The target is a DUF2267 domain-containing protein from Nocardia: MTEETVMSHKRDPFGPAVHSANVWLRHVADGMATDDRLFAYRATRAWLHTVRDRLELHAAAHLSAQLPELLRGIFFEGWVPDRAPKRREVNDMLADFASAAGVTDDEAVGLLWIVTDAFRDLCSPGLLDHLFSRLPAPLNRILLGTSPGPNDEETVEDRLTELSDRVQTLAEAVAVLTRGLEYRPDIESASTRSEIAAQEAHRLLLAEYADEP

The starting design is a 92-residue minibinder: SDEIIKEKNKTIQFIDFAITLLQKAFPKILKLSDENKKKAVRKITQLIALLTELIQLTADDKNTEEQKKRIAEILKMLVIGYFDLMRIIKND

Here is the predicted structure of the unmutated complex.
Amino acid sequence: MTEETVMSHKRDPFGPAVHSANVWLRHVADGMATDDRLFAYRATRAWLHTVRDRLELHAAAHLSAQLPELLRGIFFEGWVPDRAPKRREVNDMLADFASAAGVTDDEAVGLLWIVTDAFRDLCSPGLLDHLFSRLPAPLNRILLGTSPGPNDEETVEDRLTELSDRVQTLAEAVAVLTRGLEYRPDIESASTRSEIAAQEAHRLLLAEYADEP
Amino acid sequence: SDEIIKEKNKTIQFIDFAITLLQKAFPKILKLSDENKKKAVRKITQLIALLTELIQLTADDKNTEEQKKRIAEILKMLVIGYFDLMRIIKND
Repeated sequence: MTEETVMSHKRDPFGPAVHSANVWLRHVADGMATDDRLFAYRATRAWLHTVRDRLELHAAAHLSAQLPELLRGIFFEGWVPDRAPKRREVNDMLADFASAAGVTDDEAVGLLWIVTDAFRDLCSPGLLDHLFSRLPAPLNRILLGTSPGPNDEETVEDRLTELSDRVQTLAEAVAVLTRGLEYRPDIESASTRSEIAAQEAHRLLLAEYADEP
Repeated sequence: SDEIIKEKNKTIQFIDFAITLLQKAFPKILKLSDENKKKAVRKITQLIALLTELIQLTADDKNTEEQKKRIAEILKMLVIGYFDLMRIIKND
């Protein structure tokens, strides 16, 4: 690093603000398992705007107070504060986020949670859980990745047993699908066997959903 | 002790959400061409194995630095694998 570069950095009154924003963006990028800083920036900006537009005014102001200066500026970009919060339907939230982040709706589901998890680490402990508790359950679930109102008295062992059972159900559905793809033809077409296996796998997963509270 | 429980609960939330994402992706996998369906099945099988190991590590009471490193590695591999799966679905 040249002496001129070092001197320029030390005299930049916005240098600390840029540094703080970049620390947060690096954490988001790490959560996304990517080195693409521009993608992490787009995802962060999309998250800030999507969440801002669905929080009540007081909660949105509270979230903004947690942000480094540059991200707070981005948070308020284009905000129309005199309107009610946007419609709180999951598909509308996913579409808004996907469009702003430049990803597909399928990618948006996971990405929205990943960015939320990164912000959960960066904000004060429990803040996002508190602010999002007033959102409709489907929105809360997409953002935080949990069912609304988990029982705090449940043991770690009980929760892990439930998760293990769900993983086993997934494994069984995948095994059914695998057999349909590998089955040797006799008289029936491979396409028909694959469709039958797919229907069986789907039924296994629907039974899992039906048991979900 | 409270810090250990807090970290376990965070990992549990990640596992819960990862399972939910894979469950939601499954109907889309079922609609793929047979070639891409095979690719998706291989990928989701890898992700299931990672989730199984993550659950076992989270249940373990030892909480060693080696286990913490492996948990962090698996979490990253799950994120990468999820986006790989989404790319298979996108490119069908």

Binder helices 1 and 2 lie along a helical stretch of the target, where nonpolar L163, V167, L170, V174 and L177 run beside charged R166. Binder helices 1 and 3 meet a second surface around target E107 and W113, near a loop containing G145 and T146. All structures and binding effects here are computed, and would need experiments to confirm them. Every swap is in the binder.

What does M86->V do to the starting design?

It is predicted to be neutral. On helix 3, methionine rests against target D106 and E107, while the shorter valine reaches only E107. Binder Y82 also loses its packing against target G110. These contacts seem dispensable, and the starting design stays.

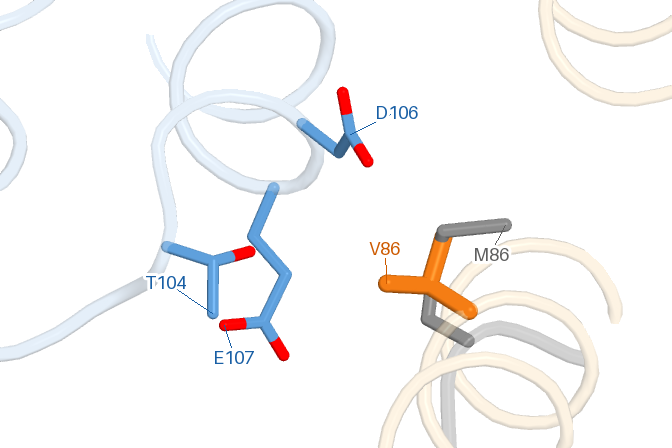
M86->V beside target T104, D106 and E107, with the old side chain gray, the new one orange and the target's residues blue. In every panel, a dashed line is a polar contact in that particular model; some don't hold up in repeat predictions, and the text doesn't count them.

How does D34->L fare on helix 2?

This swap is also predicted to be neutral and is set aside. Aspartate touches target L181 and hydrogen-bonds to S194, whereas leucine only grazes them. New packing of binder V41 against target T178 and L181 may offset the loss.

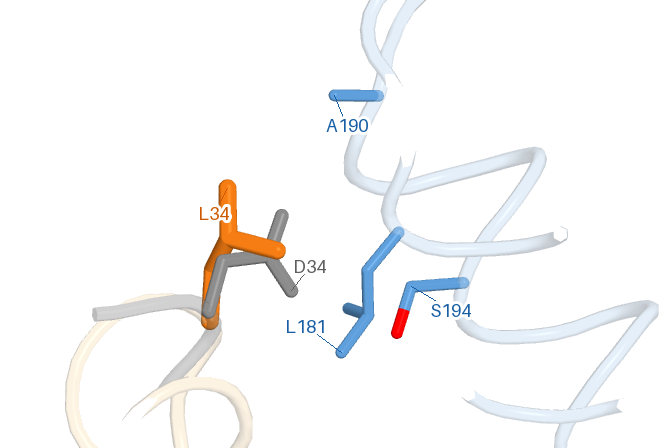
D34->L with target L181, A190 and S194.

What comes of I19->Y + K76->L?

Together they are predicted to be neutral, so neither is kept. Tyrosine on helix 1 stays against target R166 and V167 but trades L163 for L170. Leucine on helix 3 settles against target A33, which lysine hardly reached. Binder T20 and Q23 lose their hydrogen bonds to target R166, so gains and losses may cancel.

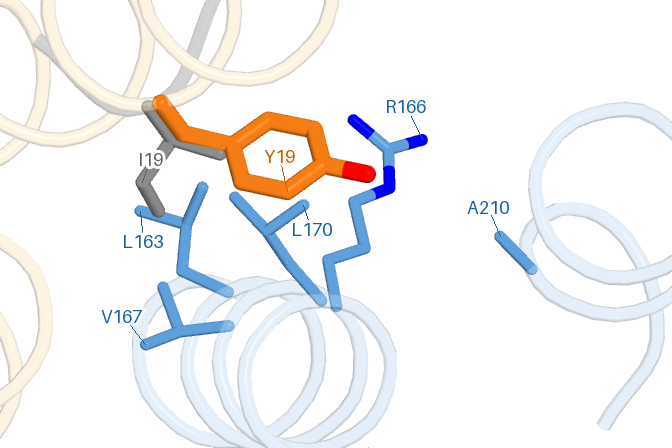
I19->Y among target L163, R166, V167 and L170.

What happens when V79->P puts a proline in helix 3?

The step is predicted to be beneficial and gives the best design so far. Valine lay against target M32 and A33, while proline meets W113. Elsewhere, binder N9 reaches target P150 and binder Q13 forms a backbone-to-backbone hydrogen bond with target S147, although binder K10 loses its salt bridge to target D121. Proline often strains a helix, but here it may encourage a fit that engages the target loop better.

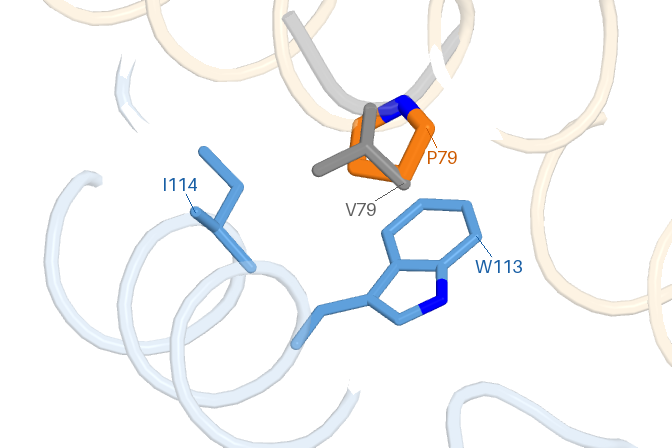
V79->P near target W113 and I114, with the old binder laid onto the new pose.

With P79 in place, what is the effect of Q13->E?

It is predicted to be deleterious, and Q13 stays on helix 1. Glutamate still lies along target T146, S147 and P148 and gains a hydrogen bond to the G149 backbone. However, the backbone bond with S147 disappears, as does binder N9's contact with target P150. Though similar in shape to glutamine, the acid may change how this loop sits.

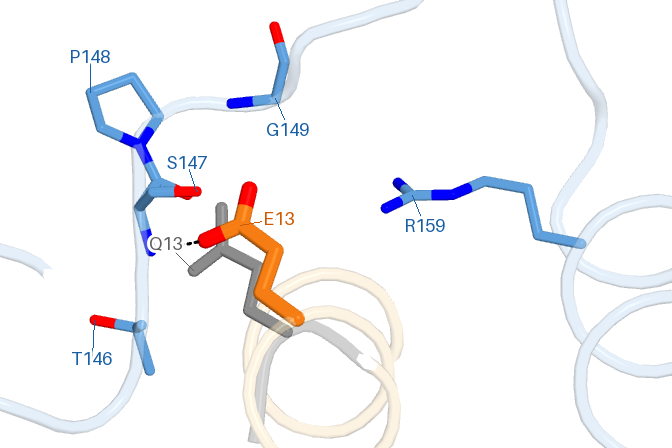
Q13->E with target loop residues T146 to G149 and target R159.

How does Q23->E + I55->Y compare with the best design so far?

The pair is predicted to be beneficial, and both swaps are carried forward. On helix 1, glutamate turns a hydrogen bond with target R166 into a salt bridge and also hydrogen-bonds to Y209. On helix 2, tyrosine contacts target L160 and S164, where isoleucine met L163, S164 and V167. Charge pairing is a plausible contributor, but neither swap is tested alone.

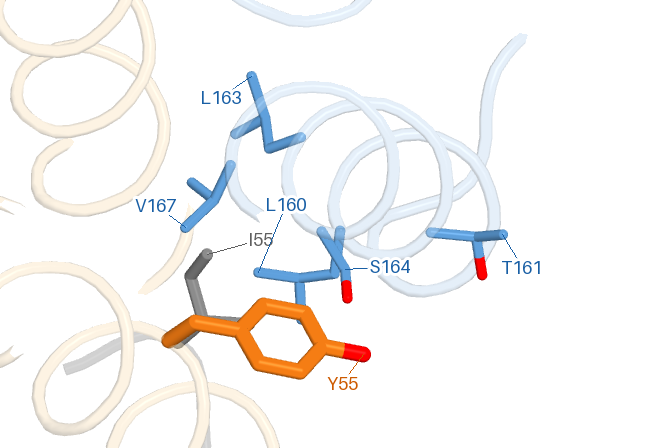
I55->Y with target L160, L163, S164 and V167.

Does the carbon removed by I19->V matter?

Yes, the swap is predicted to be deleterious and is dropped. Isoleucine spans target L163, R166 and V167, but valine keeps only R166, probably because it is too short to cover the nonpolar patch. The backbone-to-backbone bond between binder Q13 and target S147 is also lost.

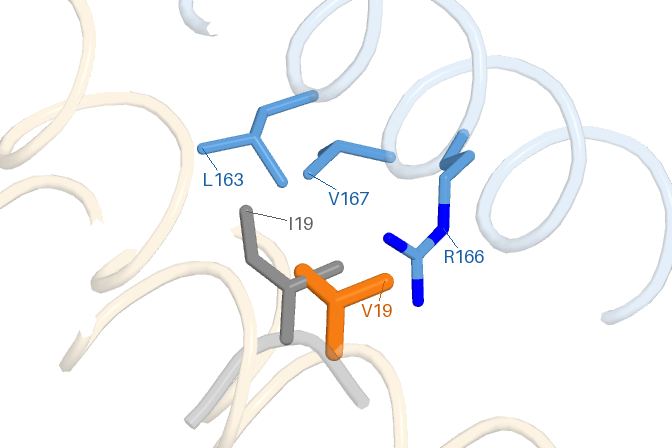
I19->V facing target L163, R166 and V167.

What follows from F14->K on helix 1?

Lysine is predicted to be beneficial and joins the best design so far. Phenylalanine rested on target G145 and T146, whereas lysine hydrogen-bonds to the L144 backbone. Binder Q13 also gains contacts with target S147 and P148. A closer hold on the loop may outweigh the repulsion expected from nearby target R120 and the loss of a salt bridge between binder K76 and target D117.

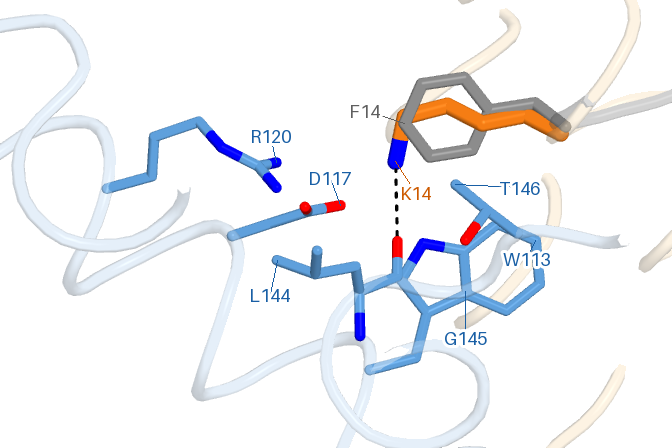
F14->K with target W113, R120, L144, G145 and T146.

And what of F17->Q, a turn further along?

This step is predicted to be strongly deleterious, so F17 stays. Its ring nestles among target W113, I142, G145 and T146, and it makes a backbone hydrogen bond with S147. Glutamine still touches W113 and G145 and bonds to the I142 backbone, but gives up T146 and S147. A flexible amide seems a poor substitute for the broad nonpolar ring.

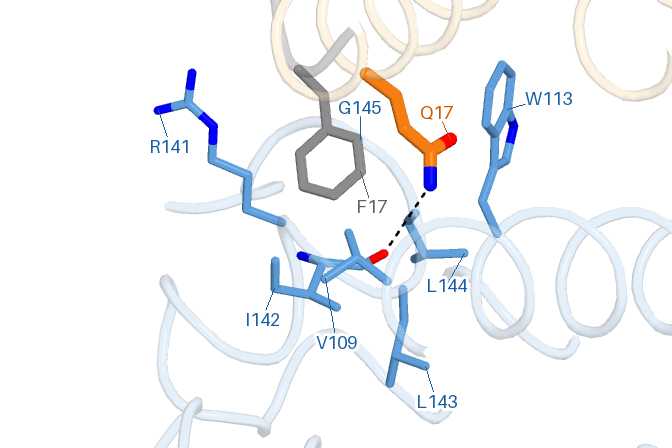
F17->Q amid target W113, I142 and G145.

How does the smaller side chain of F17->S do?

It too is predicted to be strongly deleterious and is discarded. Serine touches target T146 and hydrogen-bonds to the G145 backbone, but lacks the ring's contacts with W113 and I142. Both replacements suggest that a new hydrogen bond cannot repay the lost aromatic packing here.

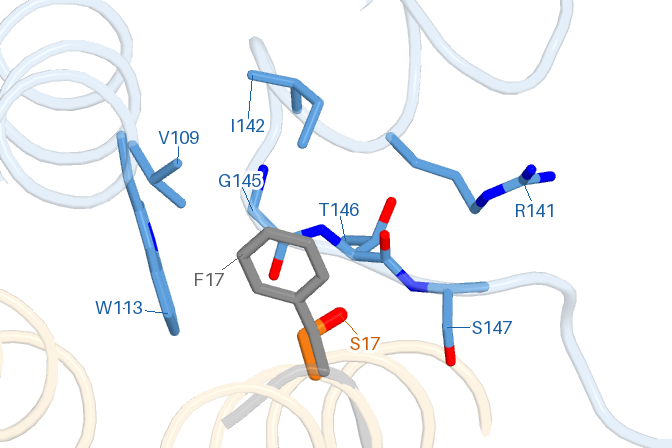
F17->S with target W113, I142, G145 and T146.

What does the negative charge of I19->E bring?

The change is predicted to be neutral, and I19 remains. Glutamate preserves the contacts with target L163, R166 and V167 and adds a salt bridge to R166, perhaps offset by the cost of partly burying a charge. Alongside valine and the earlier paired tyrosine swap, this suggests that reach matters more here than strict hydrophobicity.

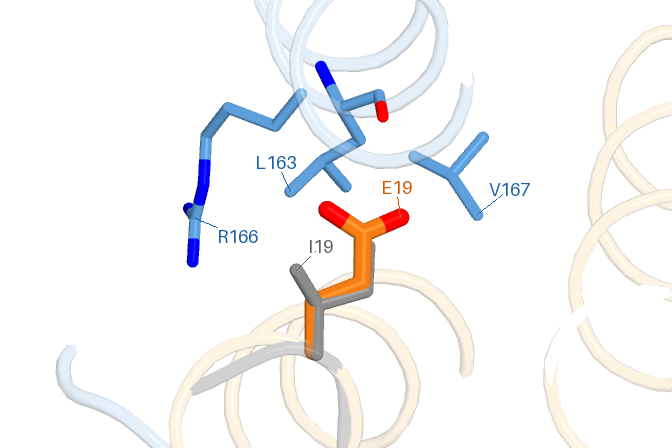
I19->E next to target L163, R166 and V167.

What does the added bulk of A59->L do on helix 2?

It is predicted to be neutral and is not retained. Leucine leans on target L160, which alanine only brushes. Meanwhile binder I12 loses target L163 and binder Q13 loses some loop contacts, which may cancel the gain.

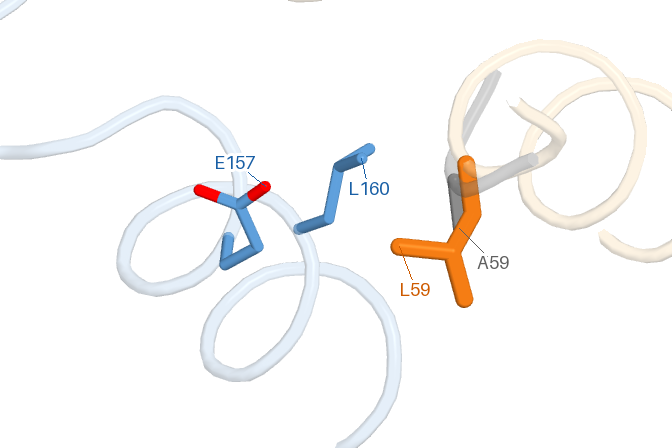
A59->L near target E157 and L160.

How does the design respond to I44->N?

This swap is predicted to be strongly deleterious and is rejected. Isoleucine on helix 2 sits against target V174. The asparagine variant cannot be placed reliably on the target, so its contacts are unknown. A polar amide may disrupt this nonpolar contact or the binder's own fold.

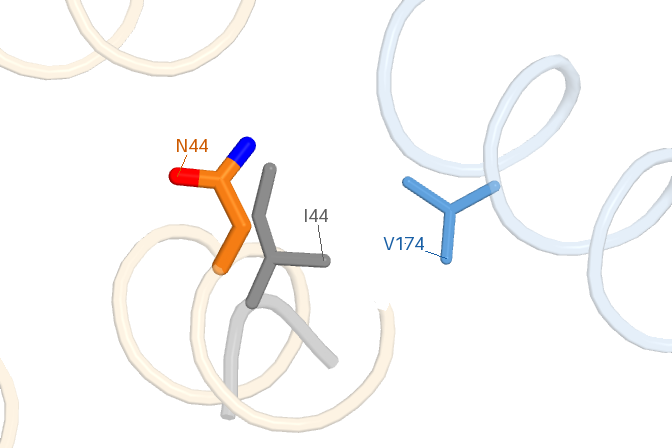
I44->N beside target V174, with the variant laid onto the earlier design's pose.

What results from V41->I + K90->R?

These conservative swaps are predicted to be neutral together, leaving the best design so far unchanged. Isoleucine on helix 2 meets target L177 as valine did. Arginine on helix 3 keeps lysine's contact with target T104 and salt bridge to E107, while adding packing against E107.

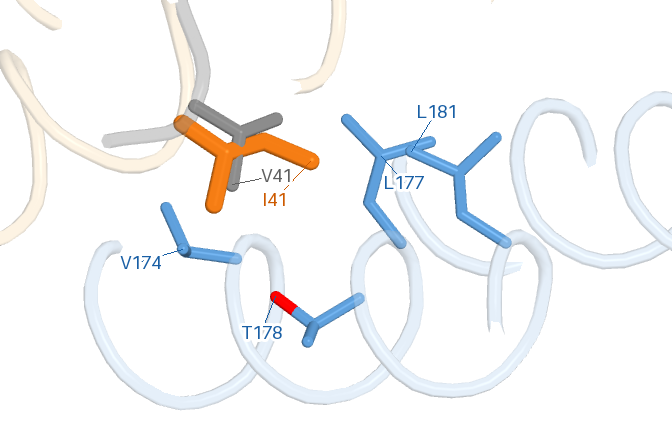
V41->I with target V174, L177, T178 and L181.

Where does Q13->R + A49->S leave the design?

The combination is predicted to be neutral and is not adopted. Arginine follows the target loop much as glutamine does and, unlike glutamate, preserves the backbone-to-backbone bond with S147, which may explain why it is tolerated. Binder position 49, on helix 2, makes no lasting target contact with either residue.

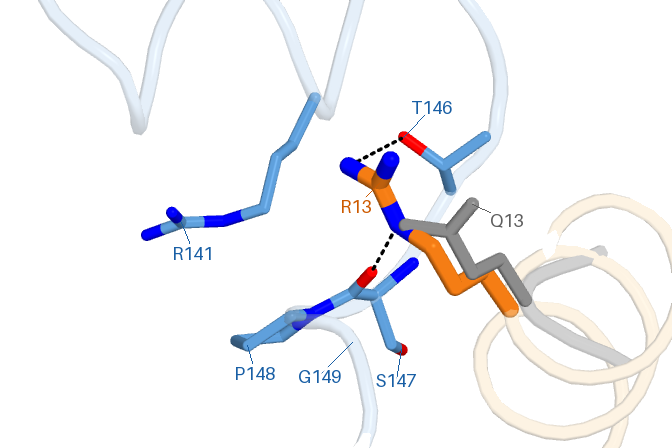
Q13->R with target R141 and loop residues T146 to G149.

The best design overall carries F14->K + Q23->E + I55->Y + V79->P and is predicted to bind far better than the start: SDEIIKEKNKTIQKIDFAITLLEKAFPKILKLSDENKKKAVRKITQLIALLTELYQLTADDKNTEEQKKRIAEILKMLPIGYFDLMRIIKND

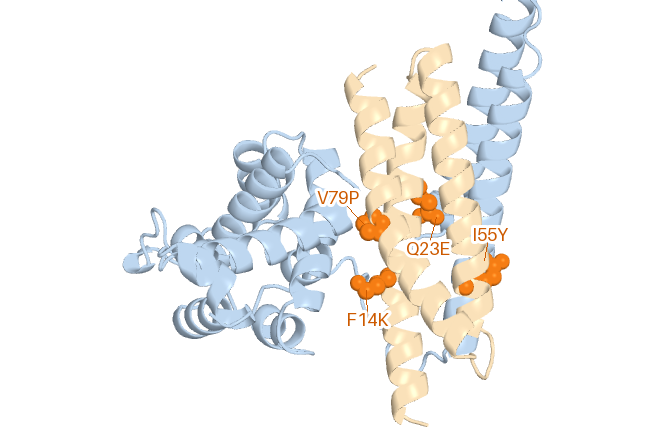
The final complex, with the target pale blue, the binder pale orange and side chains that differ from the start as orange spheres.

The predictions favor a binder that covers the target's nonpolar helical face while holding its loop. The clearest needs are an aromatic ring at binder position 17, against target W113 and I142, and a nonpolar side chain at 44, against target V174. Position 19 appears to need more reach than valine offers. Binder F26, L30 and I48 extend the nonpolar interface, though no step tests them.

Around this core, the predictions favor proline at 79 against target W113, lysine at 14 bonding to the target backbone, and glutamate at 23 near target R166 together with tyrosine at 55. They disfavor polar replacements at 17 or 44, shortening at 19 and an acid at 13, and they show no gain from leucine at 34 or 59.